A tyrosine on a helix of beta-phosphoglucomutase from Chlamydiota lies amid the target site, with a leucine beside it and a serine one turn away. The binder is a nanobody, numbered sequentially along its chain. All structures, and all verdicts on whether binding rises, falls or holds, come from computation rather than measurement.

Target sequence: MEWIDRFDFFLFDLDGLLVNTEHIHFQAYKNMCYRRGCILDCSFQDFCNIAHATEDGLKLYIYSKFPNLYQKEPRWEVLYKEKNNLYFELLKSSKIELMKGAYDLLKILNEKNKNSCVVTNSLKEQTDLIKGNIPILKVISHWITREDYIKPKPNPEGYFTAIKLYSKKGDKIIGFEDTIKGLKALINTSALCVLISPSNYPPLNVILPREVFHFESLEDIKDSFFNIIT

Starting nanobody: QVQLVESGGGLVQAGGSLRLSCVVSGSVSSLDIAGWYRQAPGKQRELVAAIFGDGDPNYVDSVKGRFTISKDNAKKTVYLQMNSLKPEDTADYFCNLLEIGGLGIEVWGQGTQVTVSS

Predicted structure:
Amino acid sequence: MEWIDRFDFFLFDLDGLLVNTEHIHFQAYKNMCYRRGCILDCSFQDFCNIAHATEDGLKLYIYSKFPNLYQKEPRWEVLYKEKNNLYFELLKSSKIELMKGAYDLLKILNEKNKNSCVVTNSLKEQTDLIKGNIPILKVISHWITREDYIKPKPNPEGYFTAIKLYSKKGDKIIGFEDTIKGLKALINTSALCVLISPSNYPPLNVILPREVFHFESLEDIKDSFFNIIT
Amino acid sequence: QVQLVESGGGLVQAGGSLRLSCVVSGSVSSLDIAGWYRQAPGKQRELVAAIFGDGDPNYVDSVKGRFTISKDNAKKTVYLQMNSLKPEDTADYFCNLLEIGGLGIEVWGQGTQVTVSS
């Protein structure tokens, strides 16, 4: 993959980009709602669309769906902590798989000694468990987890933190995201932006402040990408 | 840039009615989830009513049967019809919009005051 040689620093999202964990997040939210007497009956696709759109998308959706839940517990941080505890328990018992093309990309980055960083809204204990289950993730040089910054995606703070701490002046930076929320965070940096998502999500004909490259999977990034970026 | 502007608040006697309007300005592709919240002095902001993209409404129990949320997609406007108003409905009322499609939009209005006198 010759396009890799054009870059010095590689930025990655975790959930839905490197690891196939979105369904585990969905089950954690369903379990949290259920323990509160609420049946979260949206489809997995609807869940993902809501979760990926904005910072508070799931909060606003769940409270709008269950107004009496809001009245009983208006502090979303309490519910979010309950969801995270349930998510952590589900991770212990779940088979966690890499997204398509992630293994080969990480293997090549390691062979080429490329500098890399994960920037994730996930907690350190969650990422440590995932790395323990998927050893190739340990080749990623640096990890910025939810504890390392104040404002989560779509705010660019996490990506700015990674660049400030781990890049060198003049580095050519590329970043990979699977969601509009994450893309909004990344596009405010100097990184070349790559969106990895199904072709029908999202519509990329909207006006963006900078060019964004779109592929359906990490394995689809081939020599044709090299020709576009030269 | 998307902005929400609420209007229609004011002073009304108990048992009266008000209609709040929330006008959405700027580029938005859909009104996927819109809601009305209220905040009484010294209290936390609370959800009152929400309406989904297909027009499906949800209400807190305290306003069911008295309040009606609706929208006009052509005018990019969300309404709250408040009937049989009670002094305990006195609050600042805030509109909120979540657009899931497109680039994703999550925005709050600045609010409109409703005062219900006995």

That tyrosine, target Tyr61, initially meets binder Ile33 in CDR1 and Phe52 in CDR2. The framework covers target Pro67 and Tyr70, while CDR3 reaches from target Leu60 to Val206.

Round 1 changes binder leucine 31 to lysine, leucine 103 to tyrosine and isoleucine 105 to arginine, and is expected to reduce affinity. Of these, only Leu103 in CDR3 had firm contacts, resting on target Val206 and hydrogen-bonding through its backbone to Lys184. The variant cannot be placed reliably, leaving the cause open.

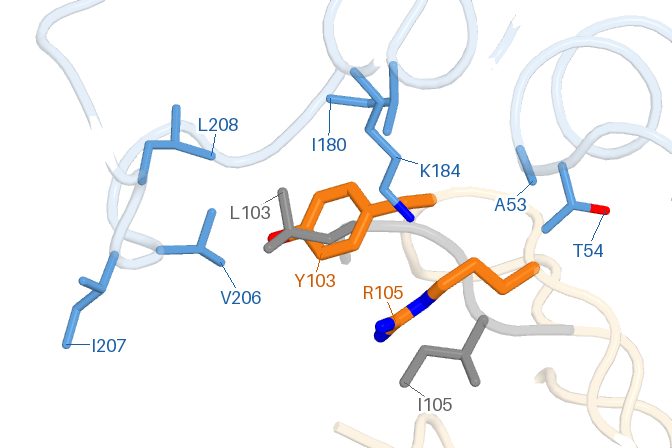
Leucine 103 to tyrosine and isoleucine 105 to arginine near target Thr54, Lys184 and Val206, with old side chains gray, new ones orange and target residues blue. Throughout, dashed lines are the polar contacts of just the one model drawn; the text follows the consensus of the predictions, so the two can differ.

Round 2 takes aspartate 32 to tyrosine, leucine 103 to tyrosine and glycine 104 to alanine. The modelled interface deteriorates. Binder Asp32 had no lasting contact, whereas the backbones at 103 and 104 bonded to target Lys184. The new arrangement is too uncertain to show what fails.

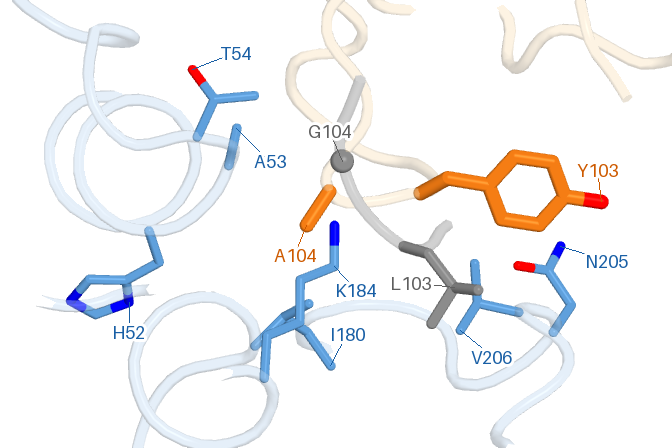
Leucine 103 to tyrosine and glycine 104 to alanine near target Lys184 and Val206.

Round 3 tests leucine 31 to lysine alone, which is expected to reduce affinity. Contacts offer no explanation, since this CDR1 leucine had no steady partner and the variant's position is uncertain. The leucine may support the loop's shape, and its loss could account for round 1.

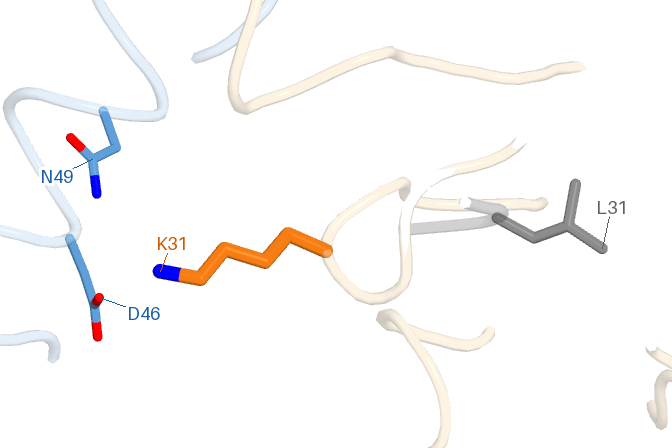
Leucine 31 to lysine, with target Asp46 and Asn49.

Round 4 changes leucine 103 to tyrosine, glycine 104 to alanine and glutamate 106 to isoleucine. Predicted affinity is about unchanged, so the starting design stays. Binder Tyr103 lies against target Ile180 and Val206, and binder Ala104 against target Asn49, but their backbone bonds to target Lys184 disappear. The isoleucine still touches target Thr54 and Leu60, shedding both a hydrogen bond to Thr54 and a like charge near Asp56. Gains and losses may cancel.

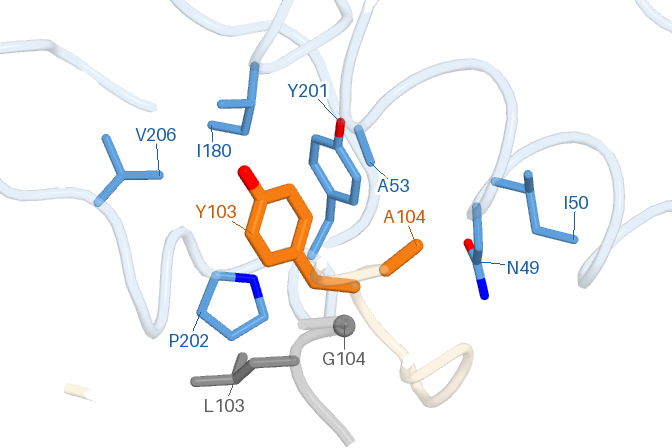
Leucine 103 to tyrosine and glycine 104 to alanine near target Asn49, Ile180 and Val206.

Round 5 combines alanine 34 to valine, glycine 53 to serine, asparagine 96 to tryptophan and leucine 103 to tyrosine. The modelled interface improves, making this the best design so far. In CDR3, Asn96 only grazed target Leu60, while the tryptophan covers both Leu60 and Ser64. The new tyrosine meets target Pro203 and Ile207, and binder Val34 and Ser53 have no steady contacts. Binder Tyr37 also gains target Leu60 as binder Leu98 leaves it. Burying that leucine under a broad ring plausibly helps, though no replacement is isolated.

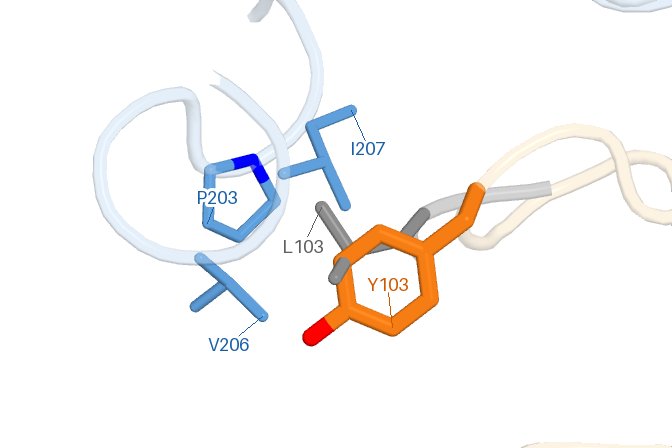
Leucine 103 to tyrosine near target Pro203, Val206 and Ile207.

Round 6 changes tyrosine 59 to tryptophan, glycine 104 to phenylalanine and glutamate 106 to aspartate, and is expected to reduce affinity greatly. No dependable model of the complex emerges. The shorter aspartate may miss the glutamate's hydrogen bond to target Thr54, and phenylalanine may crowd target Ala53 and Thr54, which the glycine just brushed.

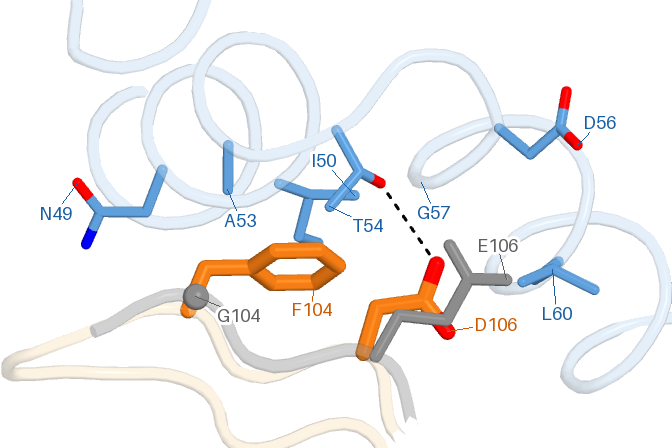
Glutamate 106 to aspartate and glycine 104 to phenylalanine near target Ala53, Thr54 and Asp56.

Round 7 tries glycine 104 to alanine by itself. It is expected to enhance affinity and is carried forward. The alanine settles against target Asn49, while the backbone of framework Leu47 gains a hydrogen bond to target Tyr70. The methyl probably fills a small gap or steadies CDR3, a benefit that the different surrounding sequences of rounds 2 and 4 may have masked.

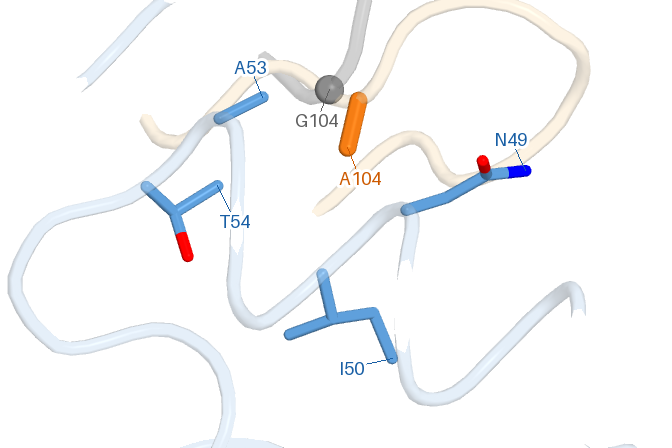
Glycine 104 to alanine near target Asn49, Ala53 and Thr54.

Round 8 takes alanine 50 to asparagine, phenylalanine 52 to leucine, glycine 102 to tryptophan and glutamate 106 to aspartate. The modelled interface deteriorates sharply. In CDR2, Ala50 sat against target Ser64, and the Phe52 ring spanned target Tyr61, Ser64 and Lys65. Disturbing that fit or shortening the glutamate could be responsible, but the new contacts are unresolved.

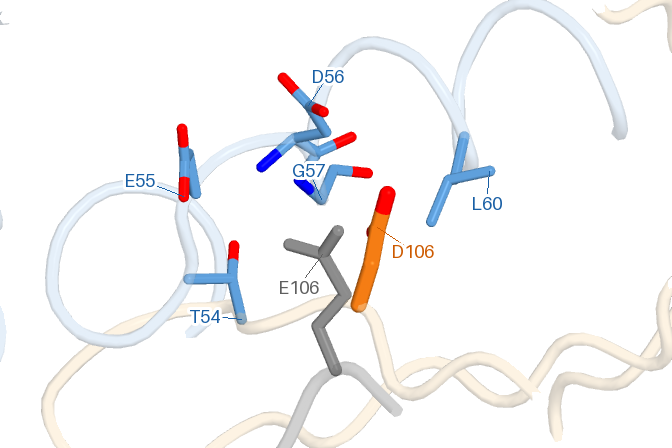
Glutamate 106 to aspartate near target Thr54, Asp56 and Leu60.

Round 9 changes binder isoleucine 33 to valine, aspartate 56 to glutamate and isoleucine 105 to arginine. The set is expected to enhance affinity and joins the best design so far. The valine keeps the contact with target Tyr61, the longer glutamate just reaches target Lys65, and the arginine skims target Thr54 as its predecessor did. Attraction to the lysine may contribute, but such faint changes scarcely explain the gain.

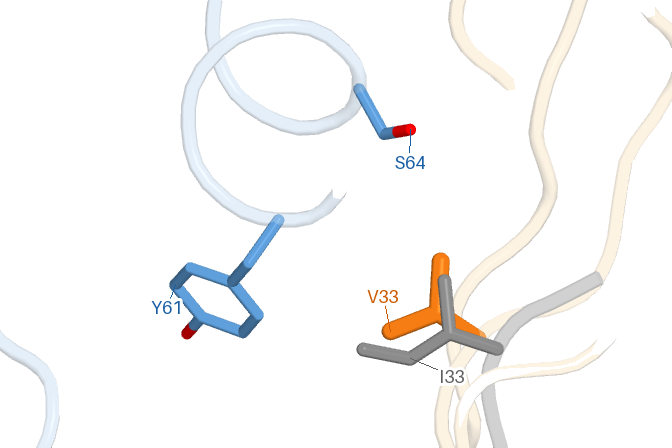
Isoleucine 33 to valine near target Tyr61 and Ser64.

In round 10, with tyrosine 59 to arginine, isoleucine 100 to alanine and glycine 102 to serine, the modelled interface deteriorates severely. Binder Ile100 nestled among target Asp46, Ile50 and Tyr61, whereas the other two residues hardly touched the target. Lost nonpolar bulk is a likely cause, although no trustworthy structure confirms it.

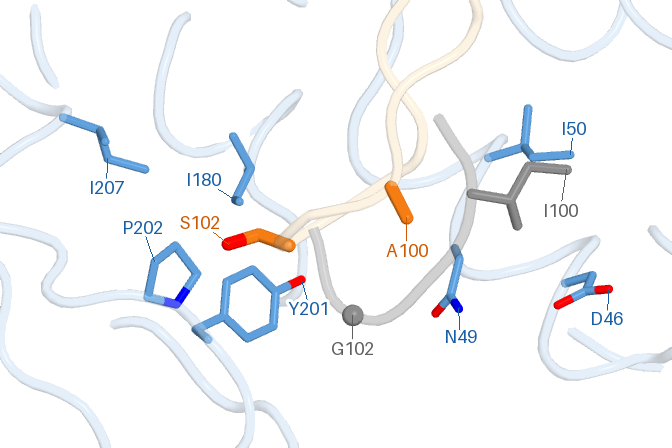
Isoleucine 100 to alanine and glycine 102 to serine near target Asp46, Asn49 and Ile50.

Round 11 combines alanine 50 to serine, leucine 98 to tyrosine, isoleucine 100 to threonine and alanine 104 to phenylalanine. It is expected to reduce affinity steeply. Binder Leu98 and Ile100 both leaned on target Tyr61. With the variant's placement unclear, one can only infer that hydroxyls suit this patch poorly, or that phenylalanine overfills the space by target Asn49.

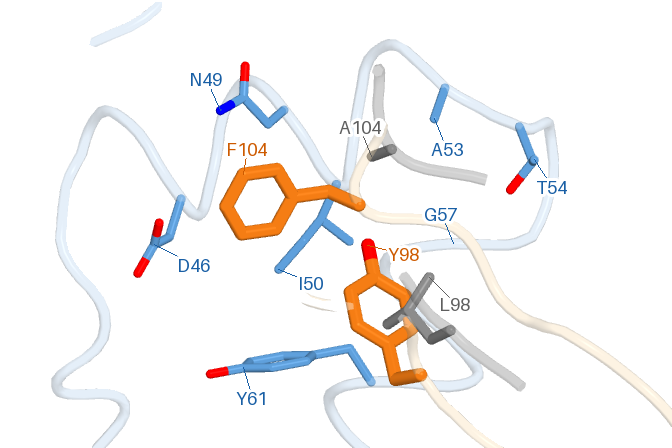
Alanine 104 to phenylalanine and leucine 98 to tyrosine near target Asn49 and Tyr61.

Round 12 changes alanine 50 to tyrosine, glycine 101 to histidine and glutamate 106 to alanine. The modelled interface deteriorates greatly, leaving no credible arrangement. Tyrosine may be too large for alanine's place against target Ser64. Truncating the glutamate also removes a side chain that hydrogen-bonded to the target backbone at Asp56 and Gly57.

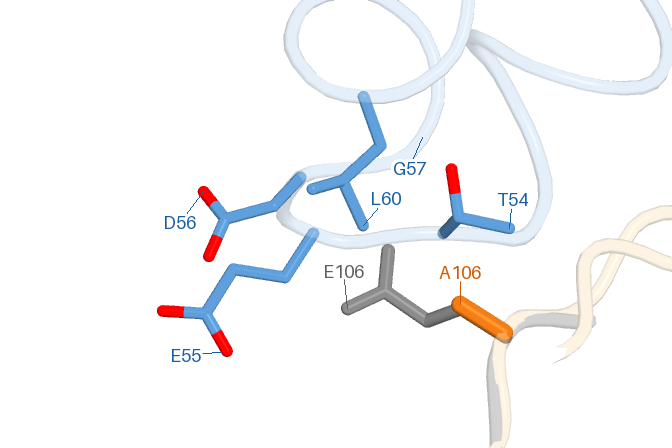
Glutamate 106 to alanine near target Asp56, Gly57 and Leu60.

Round 13 takes phenylalanine 52 to leucine, tyrosine 103 to leucine and alanine 104 to proline, and is expected to reduce affinity substantially. It removes the rings that lay on target Tyr61 and Pro202, and proline may distort CDR3 beside target Asn49. The model is too doubtful to separate these effects.

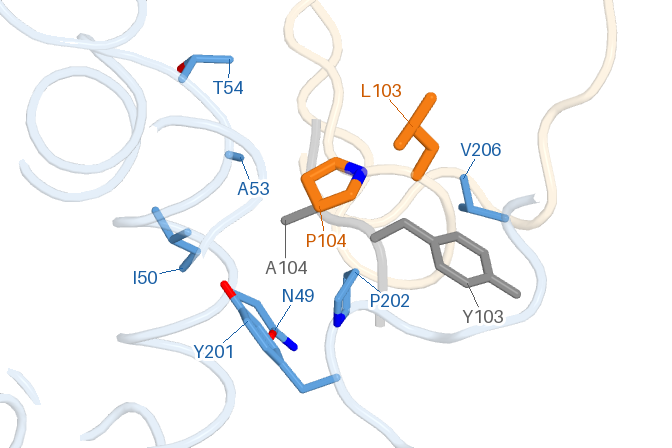
Tyrosine 103 to leucine and alanine 104 to proline near target Asn49 and Pro202.

Round 14 brings phenylalanine 52 to tyrosine, tyrosine 59 to arginine, tyrosine 103 to arginine and glutamate 106 to serine. The modelled interface deteriorates drastically, and its geometry is uncertain. Serine probably cannot reach the target backbone as glutamate did, and arginine may be a poor substitute for a ring against target Pro202.

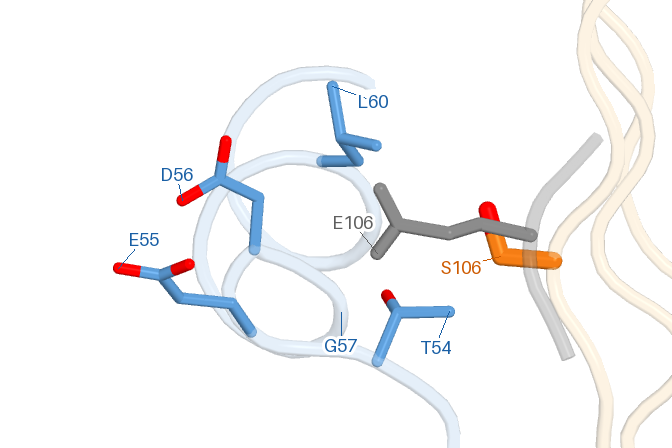
Glutamate 106 to serine near target Thr54, Asp56 and Gly57.

Round 15 changes phenylalanine 52 to tyrosine, asparagine 58 to leucine, glycine 101 to phenylalanine and alanine 104 to asparagine. It is expected to reduce affinity greatly. Binder Asn58 hydrogen-bonded to the backbone of target Ser64, which a leucine side chain cannot do. Added bulk near target Asn49 may also matter, though the new contacts cannot be established.

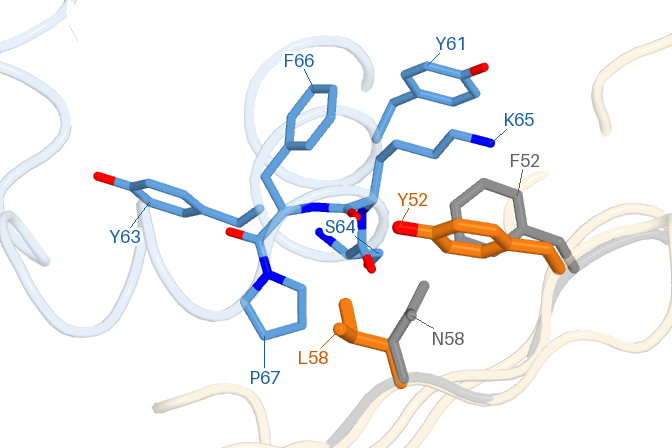
Phenylalanine 52 to tyrosine and asparagine 58 to leucine near target Tyr61, Ser64 and Pro67.

The best design overall carries the replacements of rounds 5, 7 and 9. Its modelled interface improves greatly on the start and is predicted with moderate confidence.

Final nanobody: QVQLVESGGGLVQAGGSLRLSCVVSGSVSSLDVVGWYRQAPGKQRELVAAIFSDGEPNYVDSVKGRFTISKDNAKKTVYLQMNSLKPEDTADYFCWLLEIGGYAREVWGQGTQVTVSS

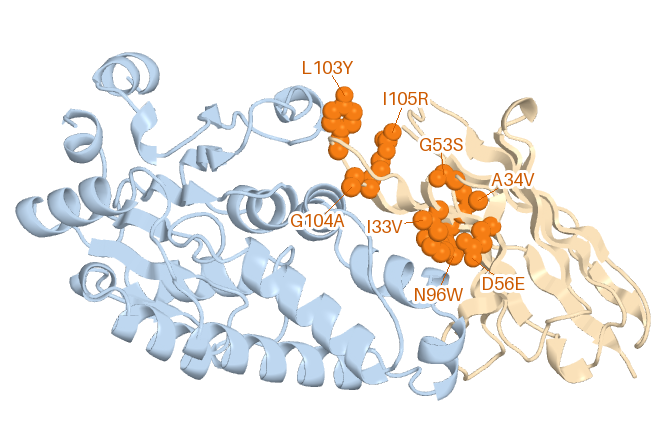
The final complex, with the target pale blue, the binder pale orange and side chains that differ from the start as orange spheres.

The predictions favor nonpolar cover for target Leu60 and Tyr61: binder Tyr37, Trp96 and Trp108 over the leucine, and binder Val33, Phe52, Leu98 and Ile100 around the tyrosine. They favor small alanines at binder positions 50 and 104, facing target Ser64 and Asn49, and accommodate a ring at 103 against target Pro202. Binder Leu47, Asn58, Asp61 and Glu106 supply hydrogen bonds, although isoleucine at 106 is tolerated in one combination.

They disfavor lysine at binder position 31 and, on evidence from combined replacements only, anything larger than alanine at 50 or 104, short side chains at 100 or 106, and substitutes for Phe52.